# Antibody Fv designs against a Chloroflexota virulence factor domain-containing protein

Target sequence: MTKVQIISWRDIPVQVRVKNGRFRQSQKLSSRFQQTVYRAAYRDKAIYGDAYREEWTLSKWQGREGEGGDVLTAVSAELEAAYNDERLDQLARNKGYEPHDN

Starting Fv, with each chain numbered sequentially: VH: EVQLEQSGAELMKPGASVKISCKATGYLSKKKSYEWIKQRPGHSLEWIGEINSKTQLTYYNEKVKGKVTFTADASSNTAYMQLSSLTSEDSAVYYCARVLNGVLYWGQGTTLTVSS VL: DIELTQSPATLSVTPGDSVSLSCRASQSVDTLLHWYQQKSHESPRLLIKYASTLVSGIPSRFSGSGSGTDFTLSINSVETEDFGVYFCQQSMGGSFTFGGGTKLDIK

Predicted starting complex, target first:
Amino acid sequence: MTKVQIISWRDIPVQVRVKNGRFRQSQKLSSRFQQTVYRAAYRDKAIYGDAYREEWTLSKWQGREGEGGDVLTAVSAELEAAYNDERLDQLARNKGYEPHDN
Amino acid sequence: EVQLEQSGAELMKPGASVKISCKATGYLSKKKSYEWIKQRPGHSLEWIGEINSKTQLTYYNEKVKGKVTFTADASSNTAYMQLSSLTSEDSAVYYCARVLNGVLYWGQGTTLTVSS
Amino acid sequence: DIELTQSPATLSVTPGDSVSLSCRASQSVDTLLHWYQQKSHESPRLLIKYASTLVSGIPSRFSGSGSGTDFTLSINSVETEDFGVYFCQQSMGGSFTFGGGTKLDIK
Repeated sequence: MTKVQIISWRDIPVQVRVKNGRFRQSQKLSSRFQQTVYRAAYRDKAIYGDAYREEWTLSKWQGREGEGGDVLTAVSAELEAAYNDERLDQLARNKGYEPHDN
Repeated sequence: EVQLEQSGAELMKPGASVKISCKATGYLSKKKSYEWIKQRPGHSLEWIGEINSKTQLTYYNEKVKGKVTFTADASSNTAYMQLSSLTSEDSAVYYCARVLNGVLYWGQGTTLTVSS
Repeated sequence: DIELTQSPATLSVTPGDSVSLSCRASQSVDTLLHWYQQKSHESPRLLIKYASTLVSGIPSRFSGSGSGTDFTLSINSVETEDFGVYFCQQSMGGSFTFGGGTKLDIK
């Protein structure tokens, strides 16, 4: 059972990590994700204070069937597909949060 | 009082590796990001990169091209910078710093001398 | 990377003179530009944050101005304790860069 963790800035994913026993591997998502983080942080003025550097988060480790490297590739591809350019643009415009914030 | 305490000066031979530490105390120990800055004698300051001690996410300035490795231990509030394959170009003062209210607060610096 | 160009490289002045130091960015950094003083064998000391905000404890003879790409640090009536090197630093985005410095010499 491979365990998966996602690293995000607010609601914007940037990196996937996997572990299986002693196996550890990580992969950054495509540069458009980090670019979205910069755009969101600029809109929110997060770069004027501490929020840009302090609001990185880790998801819980969650189980996924498959070999570590295969799971890393699969999860990364799923995130690339789920976060199309329109969704990322909305995240940037909404200061790094998914729509529907109260 | 200094809230970022760096390890002492190092005298190294070319080709060796060295690890410089930076311990955060007081109010700065609550922050997660460590910045690293290099200053060669007579030169300006050069930001090397950063590590988030919570996520272990790192960012390196392209100019350091695999020279530098950051690690951090959140439980001890200590960050580390390892420099490998030392050359005389690595002789400098190295600062750690943390961002508080959008600005840098600096450690005392660690002098590295690489001499054959 | 955002390049910061400082001028002049060196200023030689008599105590009591007023001086202005320039920092120019290769692209806009809004007001995310900060000024430091560094004396020999010391860590940089923050003087001005966010282009124009004087840091608590810094003498009022220091002031900063500018936004976008052109920034100025001014010292009104230089004192002998002011000699040293002055750096600008930008904090736009996720990376930092520093200017090459201006050395302020007494004489």

All structures here were predicted, and every binding outcome was computed from them rather than measured.

## The loops facing the target's helices

Trial 1 made heavy-chain S33G in CDR-H1, where the serine rested against target Arg53. Predicted affinity was essentially unchanged, and the starting design remained the baseline. The glycine made no consistent contact, and heavy-chain Lys31 no longer leaned on target Glu54, suggesting that these contacts contributed little.

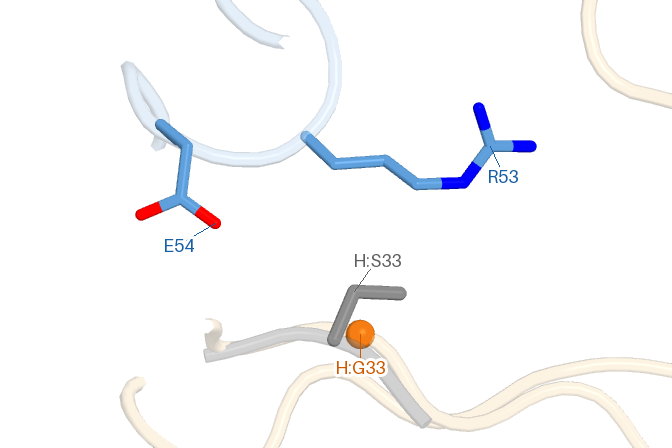
Heavy-chain S33G near target Arg53 and Glu54, with the old side chain in gray, the new in orange and target residues in blue. Each close-up shows one of several predicted models, with close polar atoms joined by dashes; a bond that most other predictions lack is treated as absent in the text.

Trial 2 made light-chain D30E in CDR-L1, where the aspartate hydrogen-bonded to target Tyr42. Predicted affinity rose, and this became the baseline. The glutamate kept that bond, lay against Tyr42 and also hydrogen-bonded to target Tyr48. Its extra methylene probably gave the carboxylate the reach to engage both tyrosines.

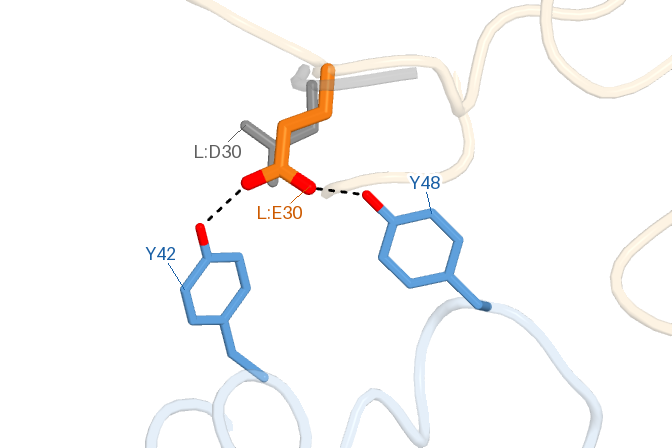
Light-chain D30E with target Tyr42 and Tyr48.

Trial 3 made heavy-chain G102S in CDR-H3, where the glycine's backbone hydrogen-bonded to target Asp50. The modelled interface deteriorated, and the change was dropped. The serine bonded instead to the backbone of target Ile47 and touched Tyr48, while heavy-chain Ser33 lost a backbone bond to target Glu54. Glycine may have allowed a close approach that even a small side chain disturbed.

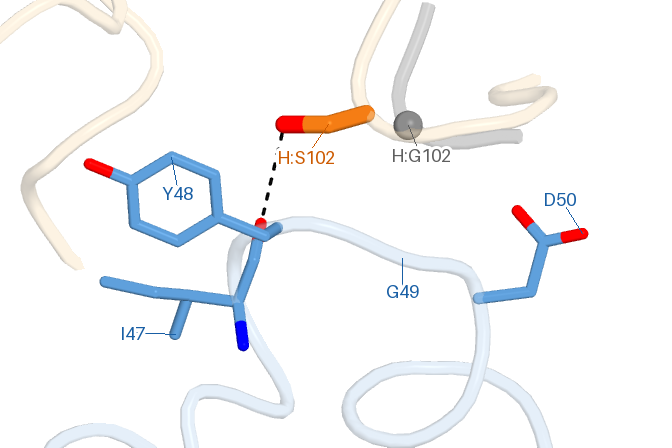
Heavy-chain G102S with target Ile47, Tyr48, Gly49 and Asp50.

## Around target Arg53 and Tyr48

Trial 4 combined heavy-chain S33I + N52M + V99I with light-chain S91L. Ser33 and Val99 had flanked target Arg53, Ser33 also bonding to target Glu54. Asn52 had hydrogen-bonded to the Arg53 backbone, and Ser91 had grazed target Ile47. The variant came out far behind in the prediction and was discarded. It could not be placed reliably on the target. Crowding around Arg53 and the loss of the asparagine's polar group were plausible causes, but no change could be singled out.

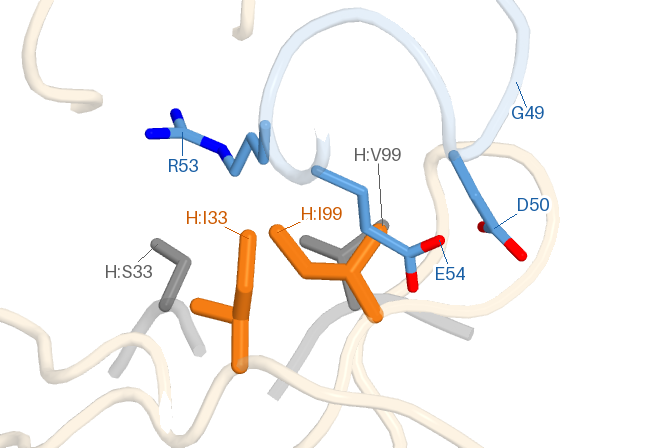
Heavy-chain S33I + V99I with target Gly49, Asp50, Arg53 and Glu54.

Trial 5 made heavy-chain N52D + L57D in CDR-H2, replacing the asparagine bonded to the target's Arg53 backbone and a leucine lying against target Trp56. Computed binding went down sharply, and the pair was set aside. No dependable binding arrangement emerged. Aspartate lacks asparagine's hydrogen-bond donor and is a poor substitute for leucine beside an aromatic ring, so either change could have been costly.

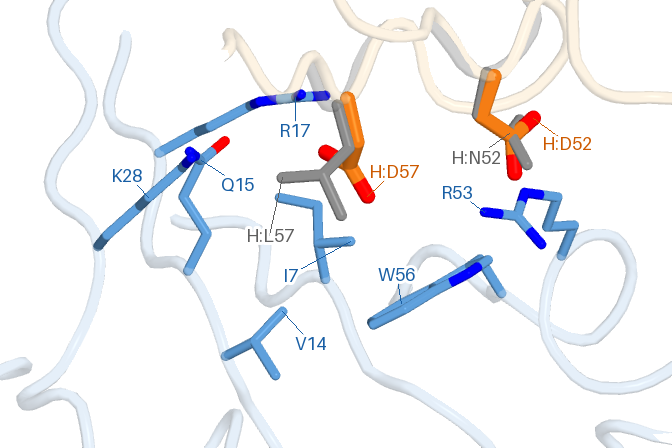
Heavy-chain N52D + L57D, laid onto the earlier design's pose, with target Val14, Arg53, Trp56 and neighbours.

Trial 6 joined heavy-chain E50R + T58I to light-chain L32E + G93A. Glu50 had formed a salt bridge with target Arg53, and Thr58 a backbone hydrogen bond to target Lys28. Leu32 had nestled against target Ile47 and Tyr48, and Gly93 had brushed target Tyr38. The set was predicted to destabilize the complex severely and was not kept. Its placement was too uncertain to read contacts from. An arginine facing Arg53 and a carboxylate on a hydrophobic patch were both suspects.

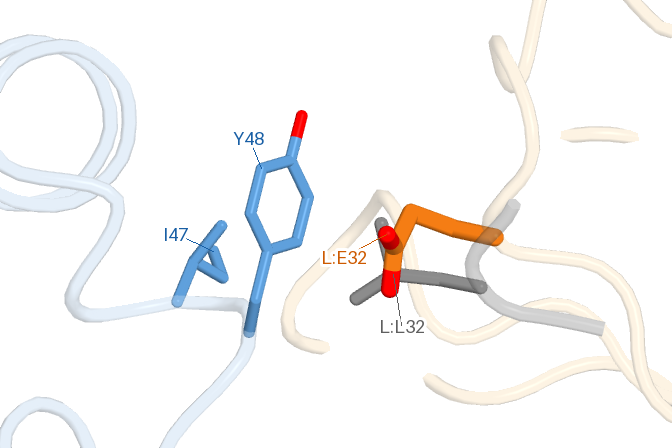
Light-chain L32E with target Ile47 and Tyr48.

Trial 7 made light-chain L32Y alone, at the leucine touching target Ile47 and Tyr48. Predicted affinity fell, so leucine stayed. The tyrosine touched Tyr48 but not Ile47. Light-chain Glu30 also gave up its contacts with target Tyr42 and Tyr48 for a salt bridge to target Lys45. The larger ring apparently rearranged this patch, and the new charge pair did not compensate.

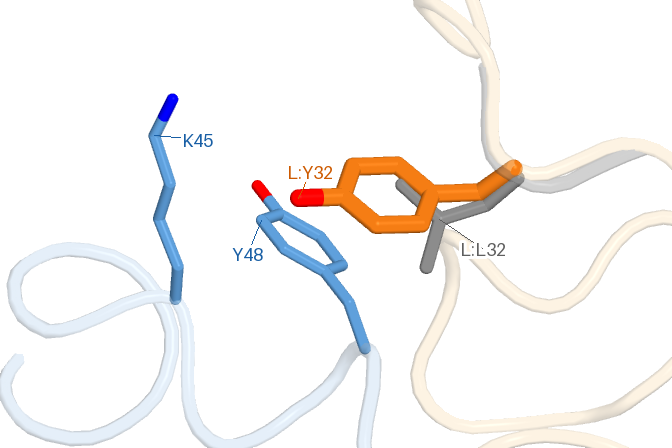
Light-chain L32Y with target Lys45 and Tyr48, the old binder laid onto the new pose.

## The target's strands and the adjoining surface

Trial 8 paired heavy-chain T55V with light-chain G93K. Thr55 had sat against target Ile7, Trp56 and Leu58, with its backbone bonded to target Arg17, while Gly93 had only skimmed target Tyr38. The modelled interface improved, and the pair entered the baseline. Val55 kept the threonine's contacts and added target Thr57, and Lys93 lay against Tyr38. Nearby, heavy-chain Asn52, Gln56 and Tyr59 gained contacts with the target's strands. Swapping a hydroxyl for a methyl probably suited the hydrophobic surroundings, and lysine's long chain could cover an aromatic ring, but their shares were not separated.

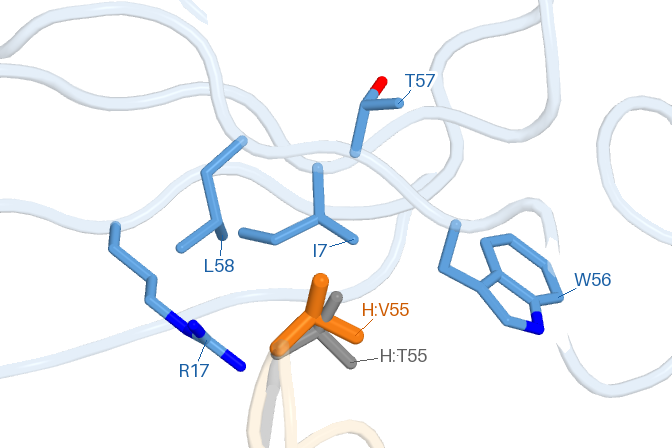
Heavy-chain T55V with target Ile7, Arg17, Trp56, Thr57 and Leu58.

Trial 9 paired heavy-chain K31Y with light-chain F96N. Lys31 had been salt-bridged to target Asp50 and in contact with Glu54, and Phe96 in CDR-L3 had lain against target Arg53. Computed binding went down steeply, and neither change was retained. Tyr31 touched Asp50 without a salt bridge, and Asn96 scarcely reached Arg53. Heavy-chain Lys32 and Ser33 also lost their backbone bonds to target Glu54. Removing the charge and removing the ring may both have mattered.

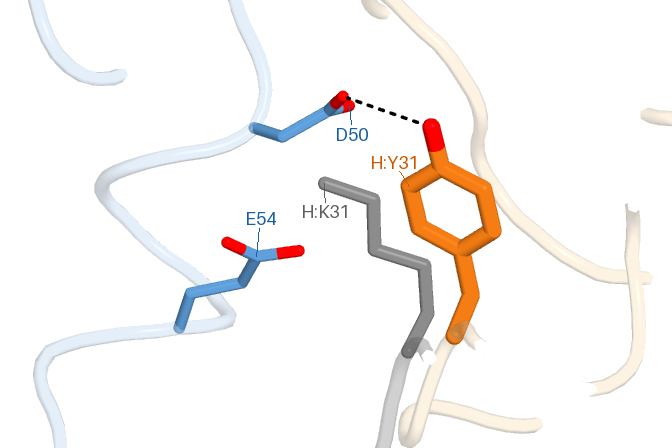
Heavy-chain K31Y with target Asp50 and Glu54.

Trial 10 made heavy-chain Y34F with light-chain S52T, at positions lacking any lasting target contact. The prediction came out level, and the baseline stood. Neither new residue engaged the target, although heavy-chain Glu35 settled against target Arg53. Conservative changes away from the contact surface apparently mattered little.

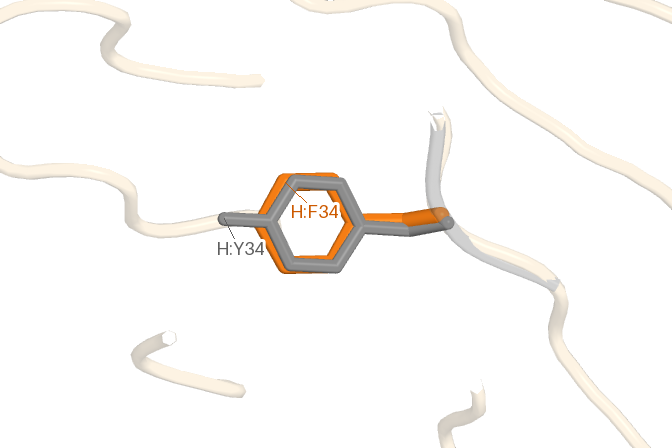
Heavy-chain Y34F, with no target residue close enough to be drawn.

Trial 11 made heavy-chain K32A + Y59S. Lys32 had bonded through its backbone to target Glu54, while Tyr59 had touched target Lys28 and Gln34 and hydrogen-bonded to the latter. Computed binding held about steady, and the pair was not adopted. Ala32 preserved the backbone bond, which needs no particular side chain. Ser59 lost the tyrosine's contacts, so these were probably dispensable, unless the changes offset each other.

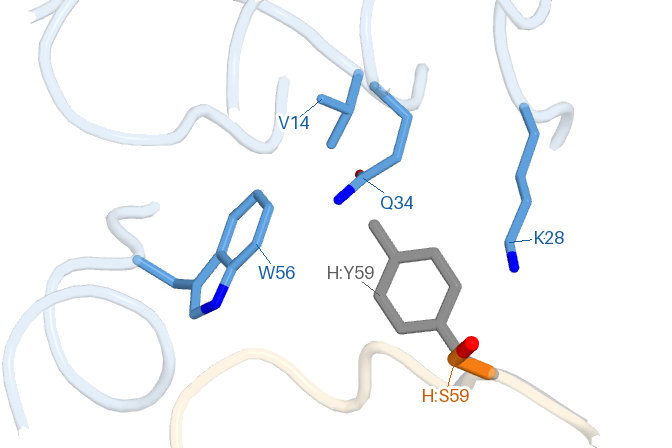
Heavy-chain Y59S with target Val14, Lys28, Gln34 and Trp56.

Trial 12 combined heavy-chain N52Y + K54Y + L57N with light-chain K93E. Asn52 and Lys54 had hydrogen-bonded to the target's backbone at Arg53 and Trp56, respectively. Leu57 had covered target Val14, Gln15 and Trp56, and Lys93 had touched target Tyr38. Predicted affinity fell a long way, and the set was rejected. The model found no trustworthy placement. Bulky rings at the backbone-binding positions and a polar residue on the hydrophobic strand surface could each have contributed, as could the charge reversal.

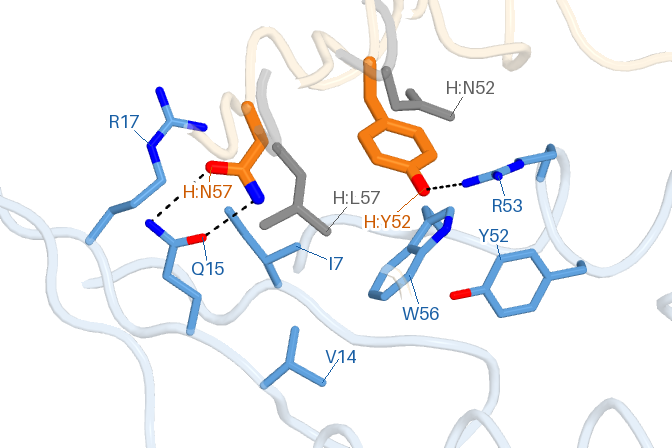
Heavy-chain N52Y + L57N with target Val14, Arg53, Trp56 and neighbours.

Trial 13 made heavy-chain K54E alone, at the lysine bonded to the backbone of target Trp56. It came out behind in the prediction, and lysine was kept. The glutamate lost that bond and made only glancing contact with target Leu58, while the CDR-H1 contacts with target Glu54 shifted. A likely reason was that lysine can donate a hydrogen bond to a backbone carbonyl and a carboxylate cannot.

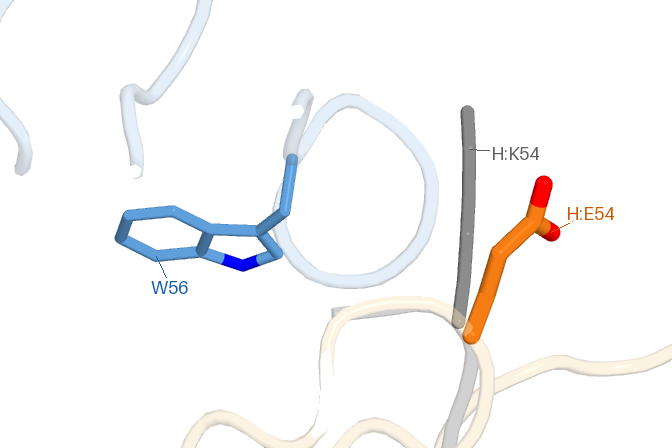
Heavy-chain K54E with target Trp56.

Trial 14 made heavy-chain K30T + Y34F + L57I + L100Y. Lys30 and Tyr34 had no regular target contact, Leu57 lay on target Val14, Gln15 and Trp56, and Leu100 just reached target Asp50. The set was predicted to stabilize the complex and became the baseline. Ile57 kept Val14 and Trp56 and exchanged Gln15 for target Lys28, while the other new residues remained peripheral or out of contact. Heavy-chain Ser33 gained a hydrogen bond to target Glu54 and Tyr59 reached target Trp56, though heavy-chain Gln56 lost its bond to target Arg17. Isoleucine may have fitted the strands better, but indirect effects of the other changes could not be excluded.

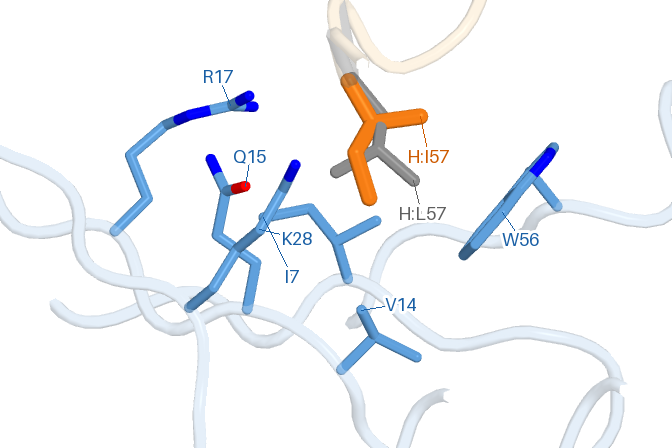
Heavy-chain L57I with target Val14, Gln15, Lys28, Trp56 and neighbours.

## Target Asp50, Arg53 and Glu54

Trial 15 paired heavy-chain K31S with light-chain L32Y. Lys31 had touched target Asp50 and Glu54, forming a salt bridge with Asp50, and Leu32 had touched target Ile47 and Tyr48. The modelled interface deteriorated greatly, leaving the baseline in place. Ser31 lost the salt bridge, Tyr32 again missed Ile47, and heavy-chain Ser33 lost its bonds to target Glu54. L32Y alone had cost less on an earlier baseline, which suggested that losing the lysine added to the damage.

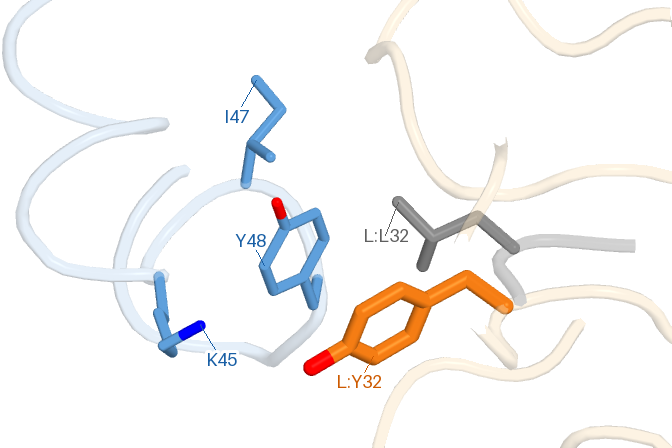
Light-chain L32Y with target Lys45, Ile47 and Tyr48.

Trial 16 made heavy-chain N52Q + T58S + V99P + Y100E. Asn52 had bonded to the target's Arg53 backbone and touched Trp56, and Thr58 had a backbone bond to target Lys28. Val99 had rested on target Arg53, and Tyr100 had grazed target Asp50. The variant finished far behind in the prediction and was dropped. Gln52 still touched Arg53 and Trp56 but lost the hydrogen bond, and the CDR-H1 backbone bonds to target Glu54 disappeared. The other new residues kept their predecessors' contacts. Glutamine may have been too long, though proline could have altered CDR-H3 and Glu100 could have repelled Asp50.

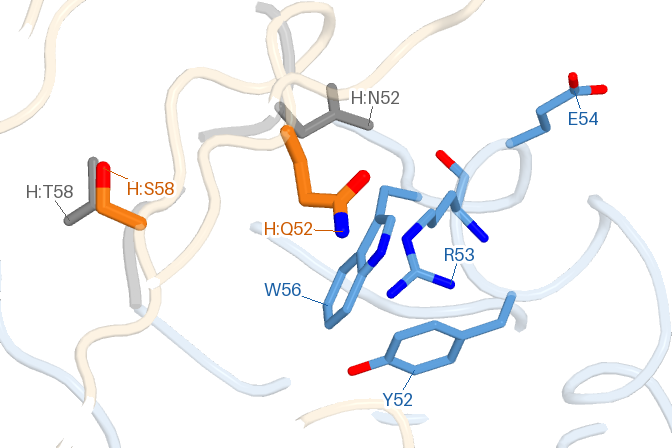
Heavy-chain N52Q + T58S with target Tyr52, Arg53, Glu54 and Trp56.

Trial 17 made heavy-chain E50L, at a glutamate salt-bridged to target Arg53. Predicted affinity hardly moved, and glutamate stayed in the baseline. The leucine lay against Arg53, and heavy-chain Ile57 lost touch with target Val14. Nonpolar contact apparently substituted for the salt bridge, perhaps because heavy-chain Glu35 still paired with the arginine.

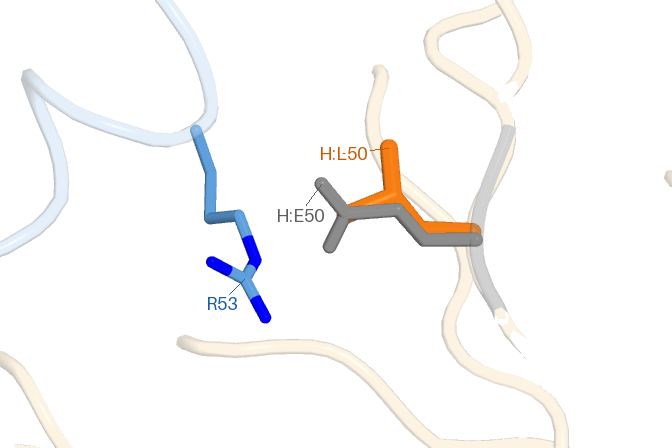
Heavy-chain E50L with target Arg53.

Trial 18 made light-chain F96Q, at the phenylalanine lying against target Arg53. Computed binding went down, and the change was not carried forward. Like asparagine in trial 9, glutamine made only marginal contact with Arg53. The aromatic ring probably gave the arginine a broad face, possibly with cation–π attraction, that neither amide could supply.

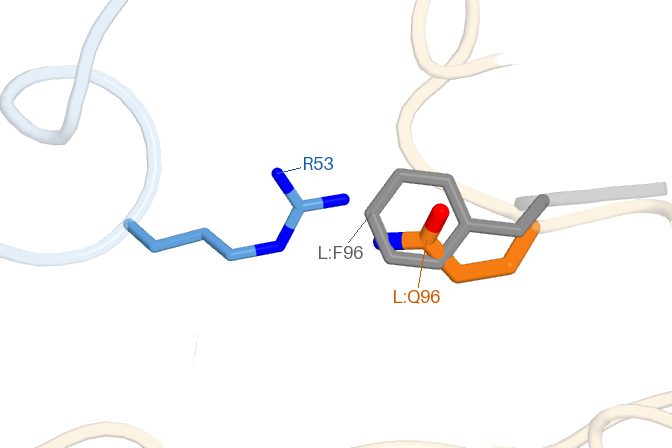
Light-chain F96Q with target Arg53.

## The whole interface

The best design was the baseline from trial 14, carrying heavy-chain K30T + Y34F + T55V + L57I + L100Y and light-chain D30E + G93K. Its predicted affinity was far above that of the starting Fv, and its interface was modelled with confidence.

Final sequence: VH: EVQLEQSGAELMKPGASVKISCKATGYLSTKKSFEWIKQRPGHSLEWIGEINSKVQITYYNEKVKGKVTFTADASSNTAYMQLSSLTSEDSAVYYCARVYNGVLYWGQGTTLTVSS VL: DIELTQSPATLSVTPGDSVSLSCRASQSVETLLHWYQQKSHESPRLLIKYASTLVSGIPSRFSGSGSGTDFTLSINSVETEDFGVYFCQQSMKGSFTFGGGTKLDIK

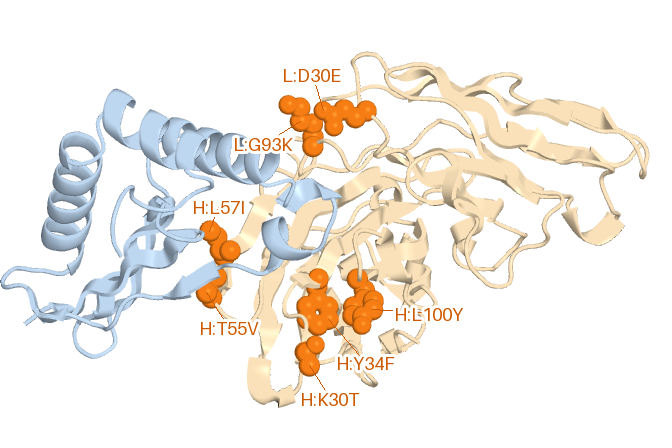
The whole final complex, with the target in pale blue, the binder in pale orange and side chains that differ from the start as orange spheres.

Around target Arg53, the predictions favored an aromatic ring at light-chain 96, with heavy-chain Glu35 and Val99 alongside and either glutamate or leucine at heavy-chain 50. For target Asp50, they favored glycine at heavy-chain 102 and probably a positive charge at heavy-chain 31, although Lys31 was never changed alone.

On the target's strands, the favored design placed branched hydrophobic residues, heavy-chain Val55 and Ile57, over target Ile7, Val14, Trp56 and Leu58. Heavy-chain Asn52 and Lys54 supplied hydrogen bonds to the target's backbone. Every variant replacing Asn52 fell far behind in the prediction, though each carried other changes. On the target's helices, the predictions favored light-chain Glu30 for its reach to target Tyr42 and Tyr48, and leucine at light-chain 32 against target Ile47 and Tyr48. Light-chain Lys93 on target Tyr38 was favored as part of a pair.

The predictions argued against serine at heavy-chain 102, glutamate at heavy-chain 54, tyrosine at light-chain 32 and amides at light-chain 96. Less directly, they disfavored polar residues at heavy-chain 57 and added bulk around target Arg53. Smaller side chains at heavy-chain 32, 33 and 59 were tolerated where tried.